# Side-chain replacements in a minibinder against a PadR-family regulator

The binder covered a patch of helices on the target, rich in tyrosine and basic side chains, together with neighboring strands and loops. The target was a transcription regulator PadR N-terminal domain-containing protein from Bacteroidota, and the 93-residue minibinder met it mainly through its second helix.

Target sequence: MKNKETIKPTLLDYAILGLIQDQPLSGYAIRKLFEETALGNYSSSPGAIYPALNRLQKFELVKKQVQGKNGKTCFEITTNGILILQKWFLKPVEKTEVVKKTDELLLRFGFMETLVDKKQRINFLTSFHNLLNIYTKELQAFYNKESNNMPLHGRLAFQYGIDSNKTTLKWCKKAISQLA

Starting binder: MEFTKEQVEKAIELLKKRLSEIDEDKINIDNFEILLDFIADQFFEEFGDDFTKEDVLALMKKGLKEEGGDTFKYSDIALNVADEMLERFRKNS

Predicted structure:
């Protein structure tokens, strides 16, 4: 029986692959990008990147290369790594994602430009918009029914959620228009 | 190449800082190799590209030996990995 395990990538794994999809980066350069940007929100600790790179190398999604005369190393995405990344980009958008994981959807969108054609990128945004719009209408209807039974801070927190979703919906339409 | 005290101290500082960021159950030889690559890259940014990765490994080895083995919990792993990486460098040159 064949016992070769397949990787189930974590969000950190996908973020690393996304960072190096177009060019190799050294481990330190990858680390700096996580420290200097919002990508750090997707790492459980500053040191999680080291075992993640090792895991990606073991599963042949990245390969380590020597770059330059001084022995400096970089990590390059492999063909298998590209396929894994494309599979992640092309997953259908789910309602649970628009409810609880908007940041992850934005990360997917931010990385997908070069590996996903325009029609599929527009389909991603359209699905995101439509699912979030349905959910936001449900929230508005619930609020209209129940707000008189909420204390003030609860009402204000709920309104913040609805208003935040409406801002995201406006952004989706703007992004679709700019891609067209 | 002759190393300054500042260079040895920096190499050890970087090693200890980066190791403190790894969960203890994730410390193994393979993760140390990647960690040492990170440290070398950072060292090059501070002290220039005239140094090689082999130089940085030698600096770390020198500093760990000068501190004594028991003052740093992962000293033995770091020394072993540095020796393996230096041996690979000699075979590839």
């Amino acid at each position: 029986m064949k016992n070769k395990e397949t990787i189930k990538p974590t969000l950190l794994d996908y973020a690393i692959l996304g960072l190096i999809q177009d060019q190799p980066l050294s481990g330190y350069a990858i680390r700096k990008l996580f420290e200097e940007t919002a990508l750090g929100n997707y790492s459980s600790s500053p040191g999680a990147i080291y075992p993640a790179l090792n895991r990606l190398q073991k599963f042949e999604l990245v390969k380590k290369q020597v770059q330059g005369k001084n022995g400096k190393t970089c990590f390059e995405i492999t063909t298998n790594g590209i396929l894994i990344l494309q599979k992640w980009f092309l997953k259908p958008v789910e309602k649970t994602e628009v409810v609880k994981k908007t940041d992850e959807l934005l990360l997917r969108f931010g990385f997908m430009e070069t590996l996903v054609d325009k029609k599929q990128r527009i389909n991603f945004l359209t699905s995101f918009h439509n699912l979030l719009n349905i959910y936001t209408k449900e929230l508005q209807a619930f609020y209209n029914k129940e707000s008189n039974n909420m204390p003030l801070h609860g009402r204000l927190a709920f309104q913040y959620g609805i208003d935040s979703n409406k801002t995201t919906l406006k952004w989706c339409k703007k992004a679709i228009s700019q891609l067209a | 190449m002759e190393f300054t005290k500042e260079q040895v101290e920096k190499a050890i500082e970087l090693l200890k800082k980066r190791l403190s960021e790894i969960d203890e159950d994730k410390i193994n030889i393979d993760n140390f190799e990647i960690l040492l690559d990170f440290i070398a890259d950072q060292f090059f940014e501070e002290f220039g590209d005239d140094f090689t990765k082999e130089d940085v490994l030698a600096l770390m080895k020198k500093g760990l030996k000068e501190e004594g083995g028991d003052t740093f919990k992962y000293s033995d792993i770091a020394l072993n990995v540095a020796d393996e990486m230096l041996e690979r460098f000699r075979k590839n040159s």

All structures and changes in binding described here were predicted by computation, not measured. Each candidate was made from, and compared with, the best design so far, called the working design.

## 1. D30Y

Predicted affinity was lower with D30Y, in helix 2. Binder Asp30 had formed a salt bridge with target Lys58, which a neutral tyrosine cannot make. The candidate could not be placed reliably on the target, so blaming the lost charge pair was an inference.

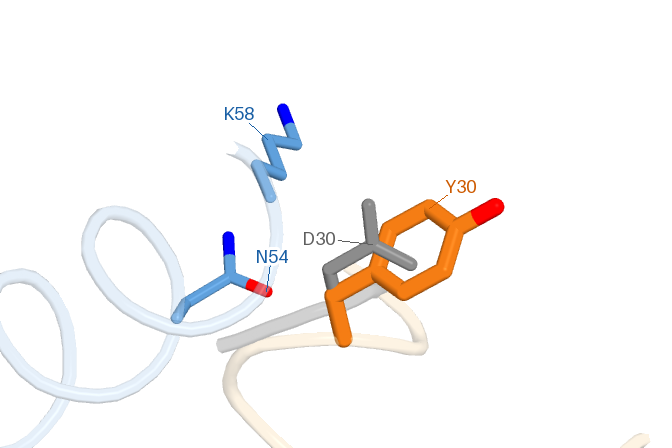
D30Y near target Asn54 and Lys58, with the old side chain gray, the new one orange and target residues blue. Each close-up shows one of several predicted models, with close polar atoms joined by dashes; the text counts only contacts that most of the models share.

## 2. E21D, N31R and F44H

Combining E21D in helix 1 with N31R and F44H in helix 2 lowered predicted affinity. Binder Glu21 had paired with target Arg31 and hydrogen-bonded to Gly47 and Tyr50. Binder Asn31 had hydrogen-bonded to target Asn54, and binder Phe44 had rested against target Asn70 and Lys72. No dependable complex emerged, and no single replacement could be blamed.

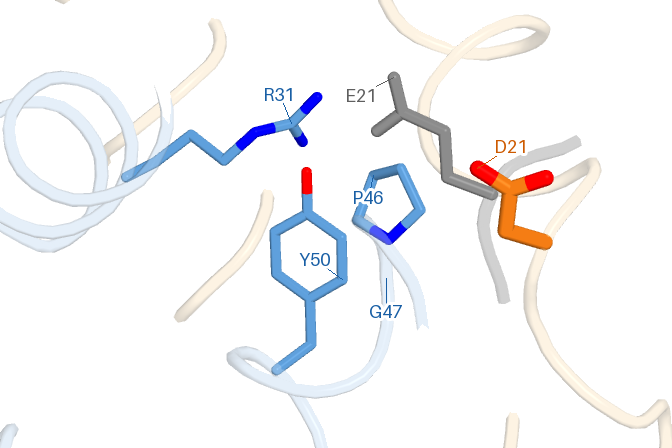
E21D laid onto the earlier design's pose, with target Arg31, Pro46, Gly47 and Tyr50.

## 3. Q42I and E45I

Two helix 2 replacements, Q42I and E45I, gave lower predicted affinity. Both original side chains had lain against target Tyr28, and binder Glu45 had also paired with target Lys32. The new binding geometry was uncertain, but the lost charge or the branched isoleucines may have suited this stretch of helix poorly.

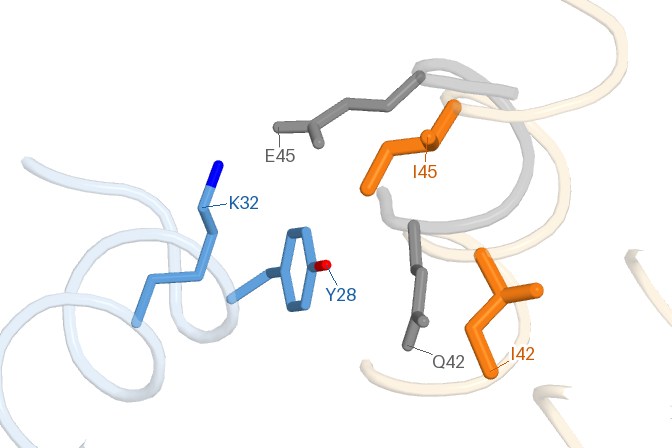
Q42I and E45I laid onto the earlier design's pose, beside target Tyr28 and Lys32.

## 4. Q42E

With Q42E, predicted affinity was much higher, and this candidate became the working design. Binder Glu42 touched target Tyr28, as the glutamine had. Elsewhere, binder Arg18 gained contact with target Arg31, and binder Phe38 exchanged target Tyr28 for Phe75. Binder Glu21 lost its hydrogen bond to target Tyr50, and binder Asp41 its contact with target Lys72. These shifts did not explain so large a gain, though added negative charge plausibly suited the basic surface.

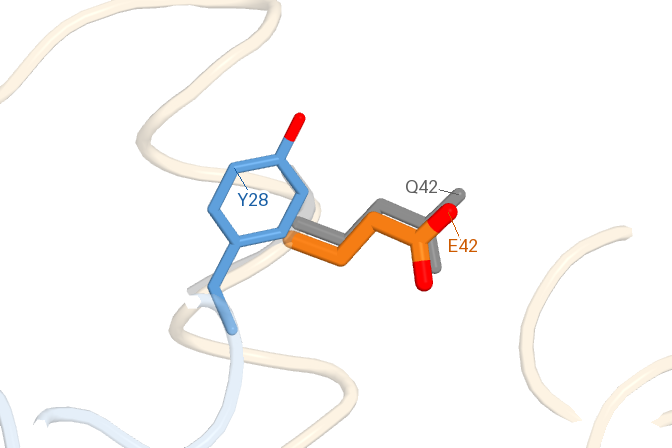
Q42E beside target Tyr28.

## 5. K26I, D37A and F44A

Predicted affinity was far lower after K26I, D37A and F44A. Lys26, in a binder loop, had touched target Pro51. In helix 2, binder Asp37 had formed a salt bridge with target Lys64, and binder Phe44 had covered target Asn70 and Lys72. Alanine is probably too short to keep either helix contact, but no trustworthy pose was found and the three effects could not be separated.

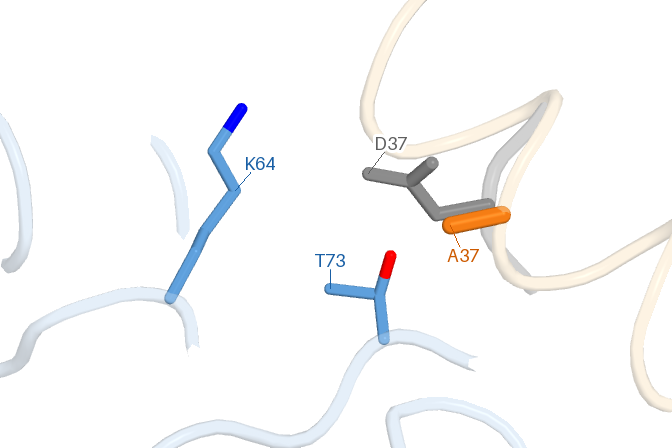
D37A with target Lys64 and Thr73.

## 6. F38D and F51Y

The candidate carrying F38D and F51Y had lower predicted affinity. Binder Phe38, in helix 2, had nestled among target Gly27, Arg31, Ile49, Tyr50, Leu53 and Phe75. The aspartate instead touched target Tyr28, paired with Arg31 and hydrogen-bonded to Tyr50, trading hydrophobic contact for polar bonds. Binder Arg18 lost its salt bridge to target Glu35, and like charges drew close: binder Lys17 to target Arg31, and binder Glu21 to target Glu35. Those changes may have contributed. Binder loop residue 51 only grazed target Asn70, before and after.

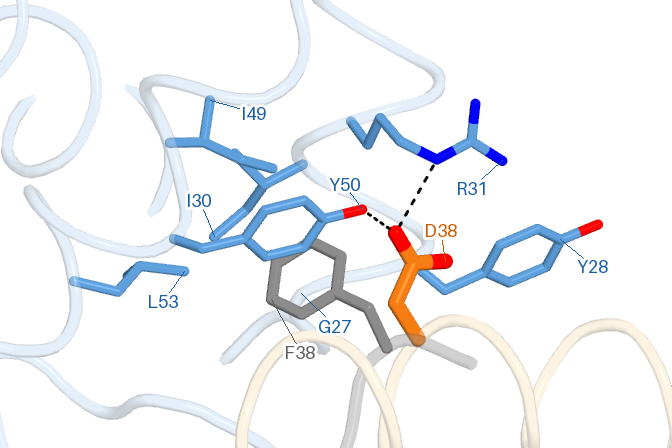
F38D among target Gly27, Tyr28, Arg31, Ile49, Tyr50 and Leu53.

## 7. F44W

On its own, F44W lowered predicted affinity. The larger ring met the same target residues, Asn70 and Lys72. Binder Asp37 gained a hydrogen bond to target Thr73, but binder Lys53 approached the like-charged target Lys64. Binder Arg18 and Glu21 also lost their bonds to target Glu35 and Ser45, respectively, so the cost may have arisen away from the ring.

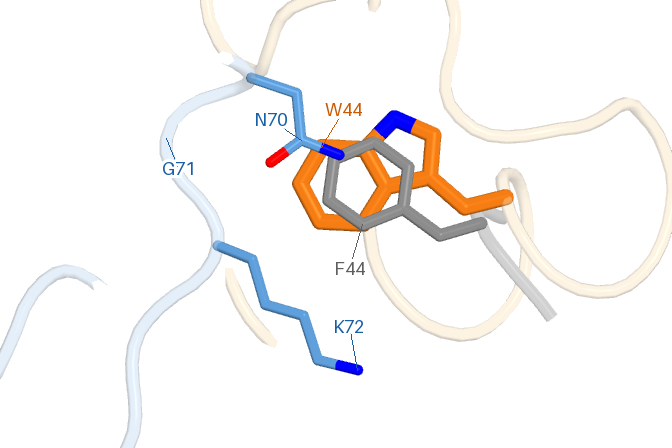
F44W against target Asn70, Gly71 and Lys72.

## 8. L35V and F38D

Together, L35V and F38D gave higher predicted affinity, and both were carried forward. The smaller Val35 in binder helix 2 kept the leucine's contact with target Tyr50, while binder Asp38 again bonded to target Arg31 and Tyr50. Target Arg31 also exchanged its salt bridge with binder Glu21 for one with Glu42. Binder Asp37 gained a hydrogen bond to target Thr73, and binder Thr52 lost touch with target Asn70.

Since F38D also appeared in candidate 6, its value seemed to depend on its partner. Valine may have let the helix settle differently, but it was never tried alone.

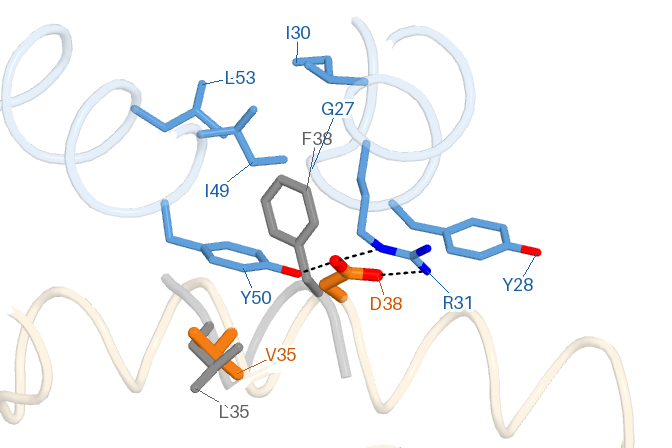
L35V and F38D with target residues including Tyr28, Arg31, Tyr50 and Leu53.

## 9. D41E

D41E, in helix 2, raised predicted affinity and joined the working design. Binder Asp41 had contacted target Tyr28; the glutamate kept that contact and added a hydrogen bond to target Ser26. Aspartate had made this bond in the starting design, so the extra methylene perhaps restored the reach needed in the altered interface. Binder Asp49 lost a backbone hydrogen bond with target Asn70.

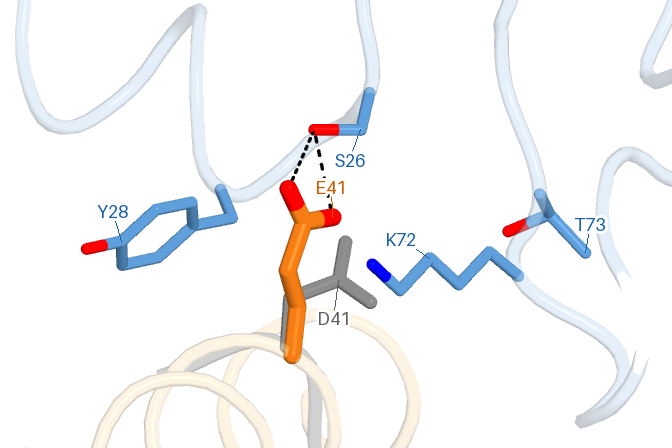
D41E with target Ser26, Tyr28, Lys72 and Thr73.

## 10. K26D

Predicted affinity was essentially unchanged by K26D, so the working design stayed as it was. Both lysine and aspartate lay against target Pro51, suggesting that charge mattered little at this binder loop position.

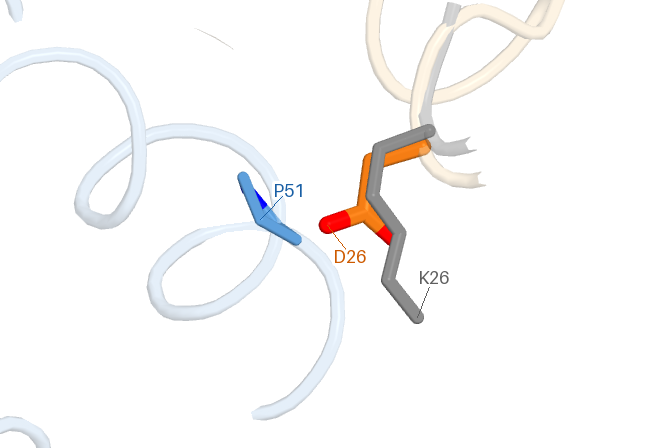
K26D next to target Pro51.

## 11. D49T

The loop replacement D49T led to lower predicted affinity. Binder Asp49 had only brushed target Lys69 and Asn70, and threonine made no lasting contact. Such faint contacts explained little, although a loose attraction to the lysine may have been lost.

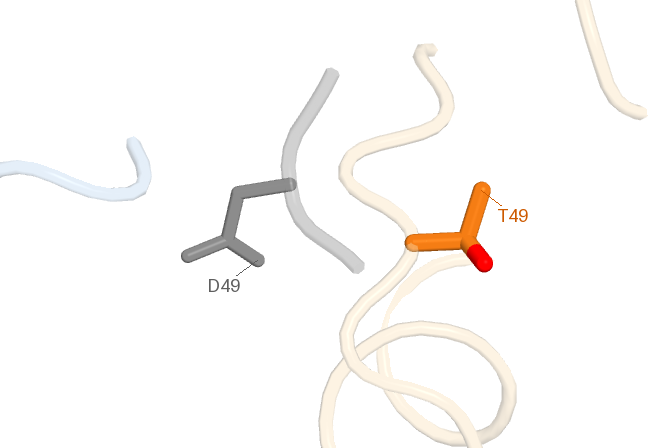
D49T with the old binder laid onto the new pose and no target residue close enough to draw.

## 12. D38Y

Predicted affinity fell sharply with D38Y. Binder Asp38 had held target Arg31 through a salt bridge and Tyr50 through a hydrogen bond. The candidate had no reliable placement. Phenylalanine had fitted here earlier, so the ring alone was an unlikely cause; the remodelled interface may have come to depend on the negative charge.

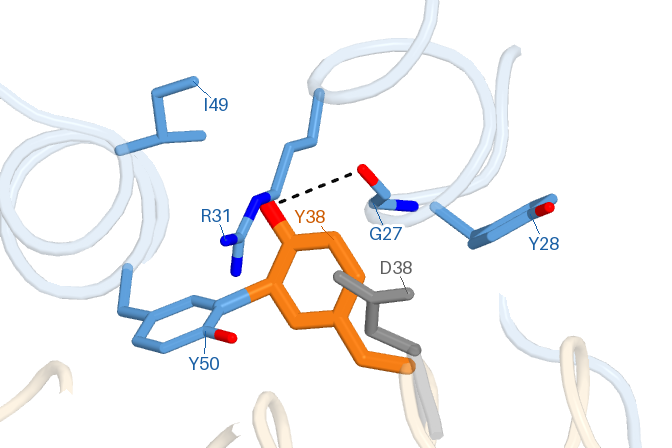
D38Y among target Gly27, Tyr28, Arg31, Ile49 and Tyr50.

## 13. E41P

E41P left predicted affinity much lower. Binder Glu41 had bonded to target Ser26 and leaned on Tyr28. Proline cannot make that side-chain bond and lacks the backbone amide hydrogen a helix relies on. It probably distorted helix 2, though the modelled complex was too uncertain to show this.

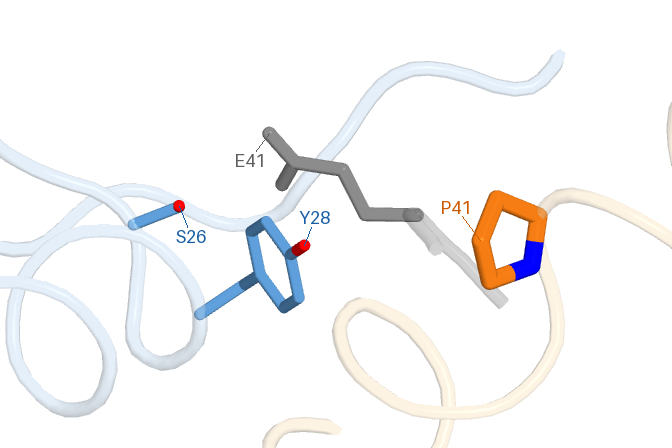
E41P near target Ser26 and Tyr28.

## 14. K26D, F44W and F51Y

Predicted affinity was higher with K26D, F44W and F51Y, and all three were kept. Binder Asp26 still touched target Pro51, and binder Tyr51 still only skimmed target Asn70. Binder Trp44 reached target Asn70 and Lys72, where phenylalanine had by then reached only Asn70. Binder Asp37 also regained its salt bridge with target Lys64. Each replacement had appeared earlier in a candidate that brought no gain, so the benefit presumably depended on their combination or on the intervening changes.

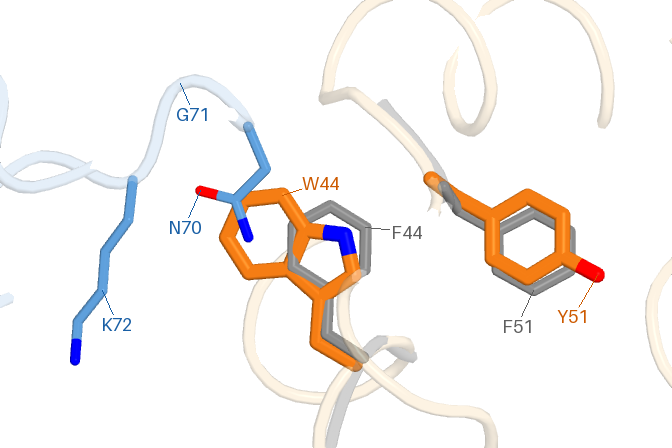
F44W and F51Y beside target Asn70, Gly71 and Lys72.

## 15. E21N, D38W and W44T

The combination of E21N, D38W and W44T gave far lower predicted affinity. Binder Glu21 had engaged target Ser45, Pro46 and Gly47, binder Asp38 had paired with target Arg31, and binder Trp44 had covered target Asn70 and Lys72. Removing two acids and a broad ring while adding bulk at position 38 plausibly disturbed all three sites, but no credible pose was available to apportion the loss.

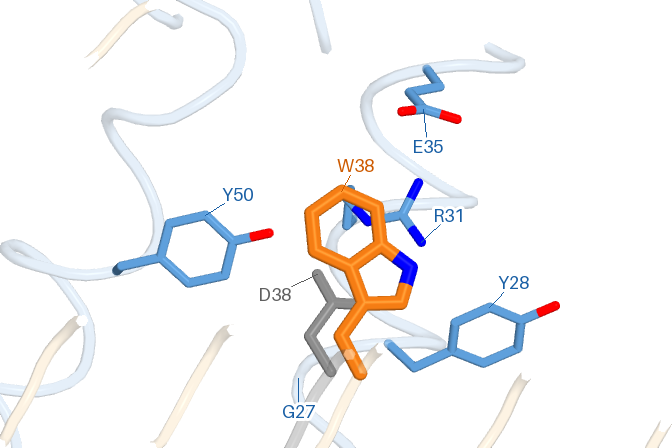
D38W laid onto the earlier design's pose, with target Gly27, Tyr28, Arg31, Glu35 and Tyr50.

## The final design

Candidate 14 was the best overall. It carried K26D, L35V, F38D, D41E, Q42E, F44W and F51Y, with a confidently modelled interface and much higher predicted affinity than the start.

Final binder: MEFTKEQVEKAIELLKKRLSEIDEDDINIDNFEIVLDDIAEEFWEEFGDDYTKEDVLALMKKGLKEEGGDTFKYSDIALNVADEMLERFRKNS

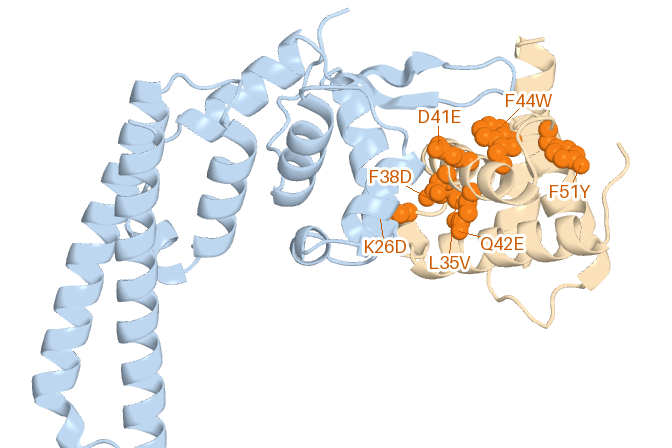
The final complex, with the target pale blue, the binder pale orange and side chains that differ from the start as orange spheres.

## What the predictions favored

The predictions favored an acidic face on helix 2, matched to the target's basic residues: binder Asp30 with target Lys58, binder Glu33 and Asp37 with target Lys64, binder Asp38 and Glu42 with target Arg31, and binder Glu41 with target Lys72 and the hydroxyl of Ser26. Only the glutamates at 41 and 42 were isolated as gains; Asp38 was favored alongside Val35.

Nonpolar binder residues Ile22, Ile34 and Val35 covered target Tyr50, while binder Glu21, Asn31 and Lys53 added hydrogen bonds. A large aromatic side chain at binder position 44 suited target Asn70 and Lys72, with the choice of phenylalanine or tryptophan depending on context. The predictions disfavored candidates that removed interface acids, put proline in helix 2, or returned a bulky ring to position 38 once its salt bridge was established.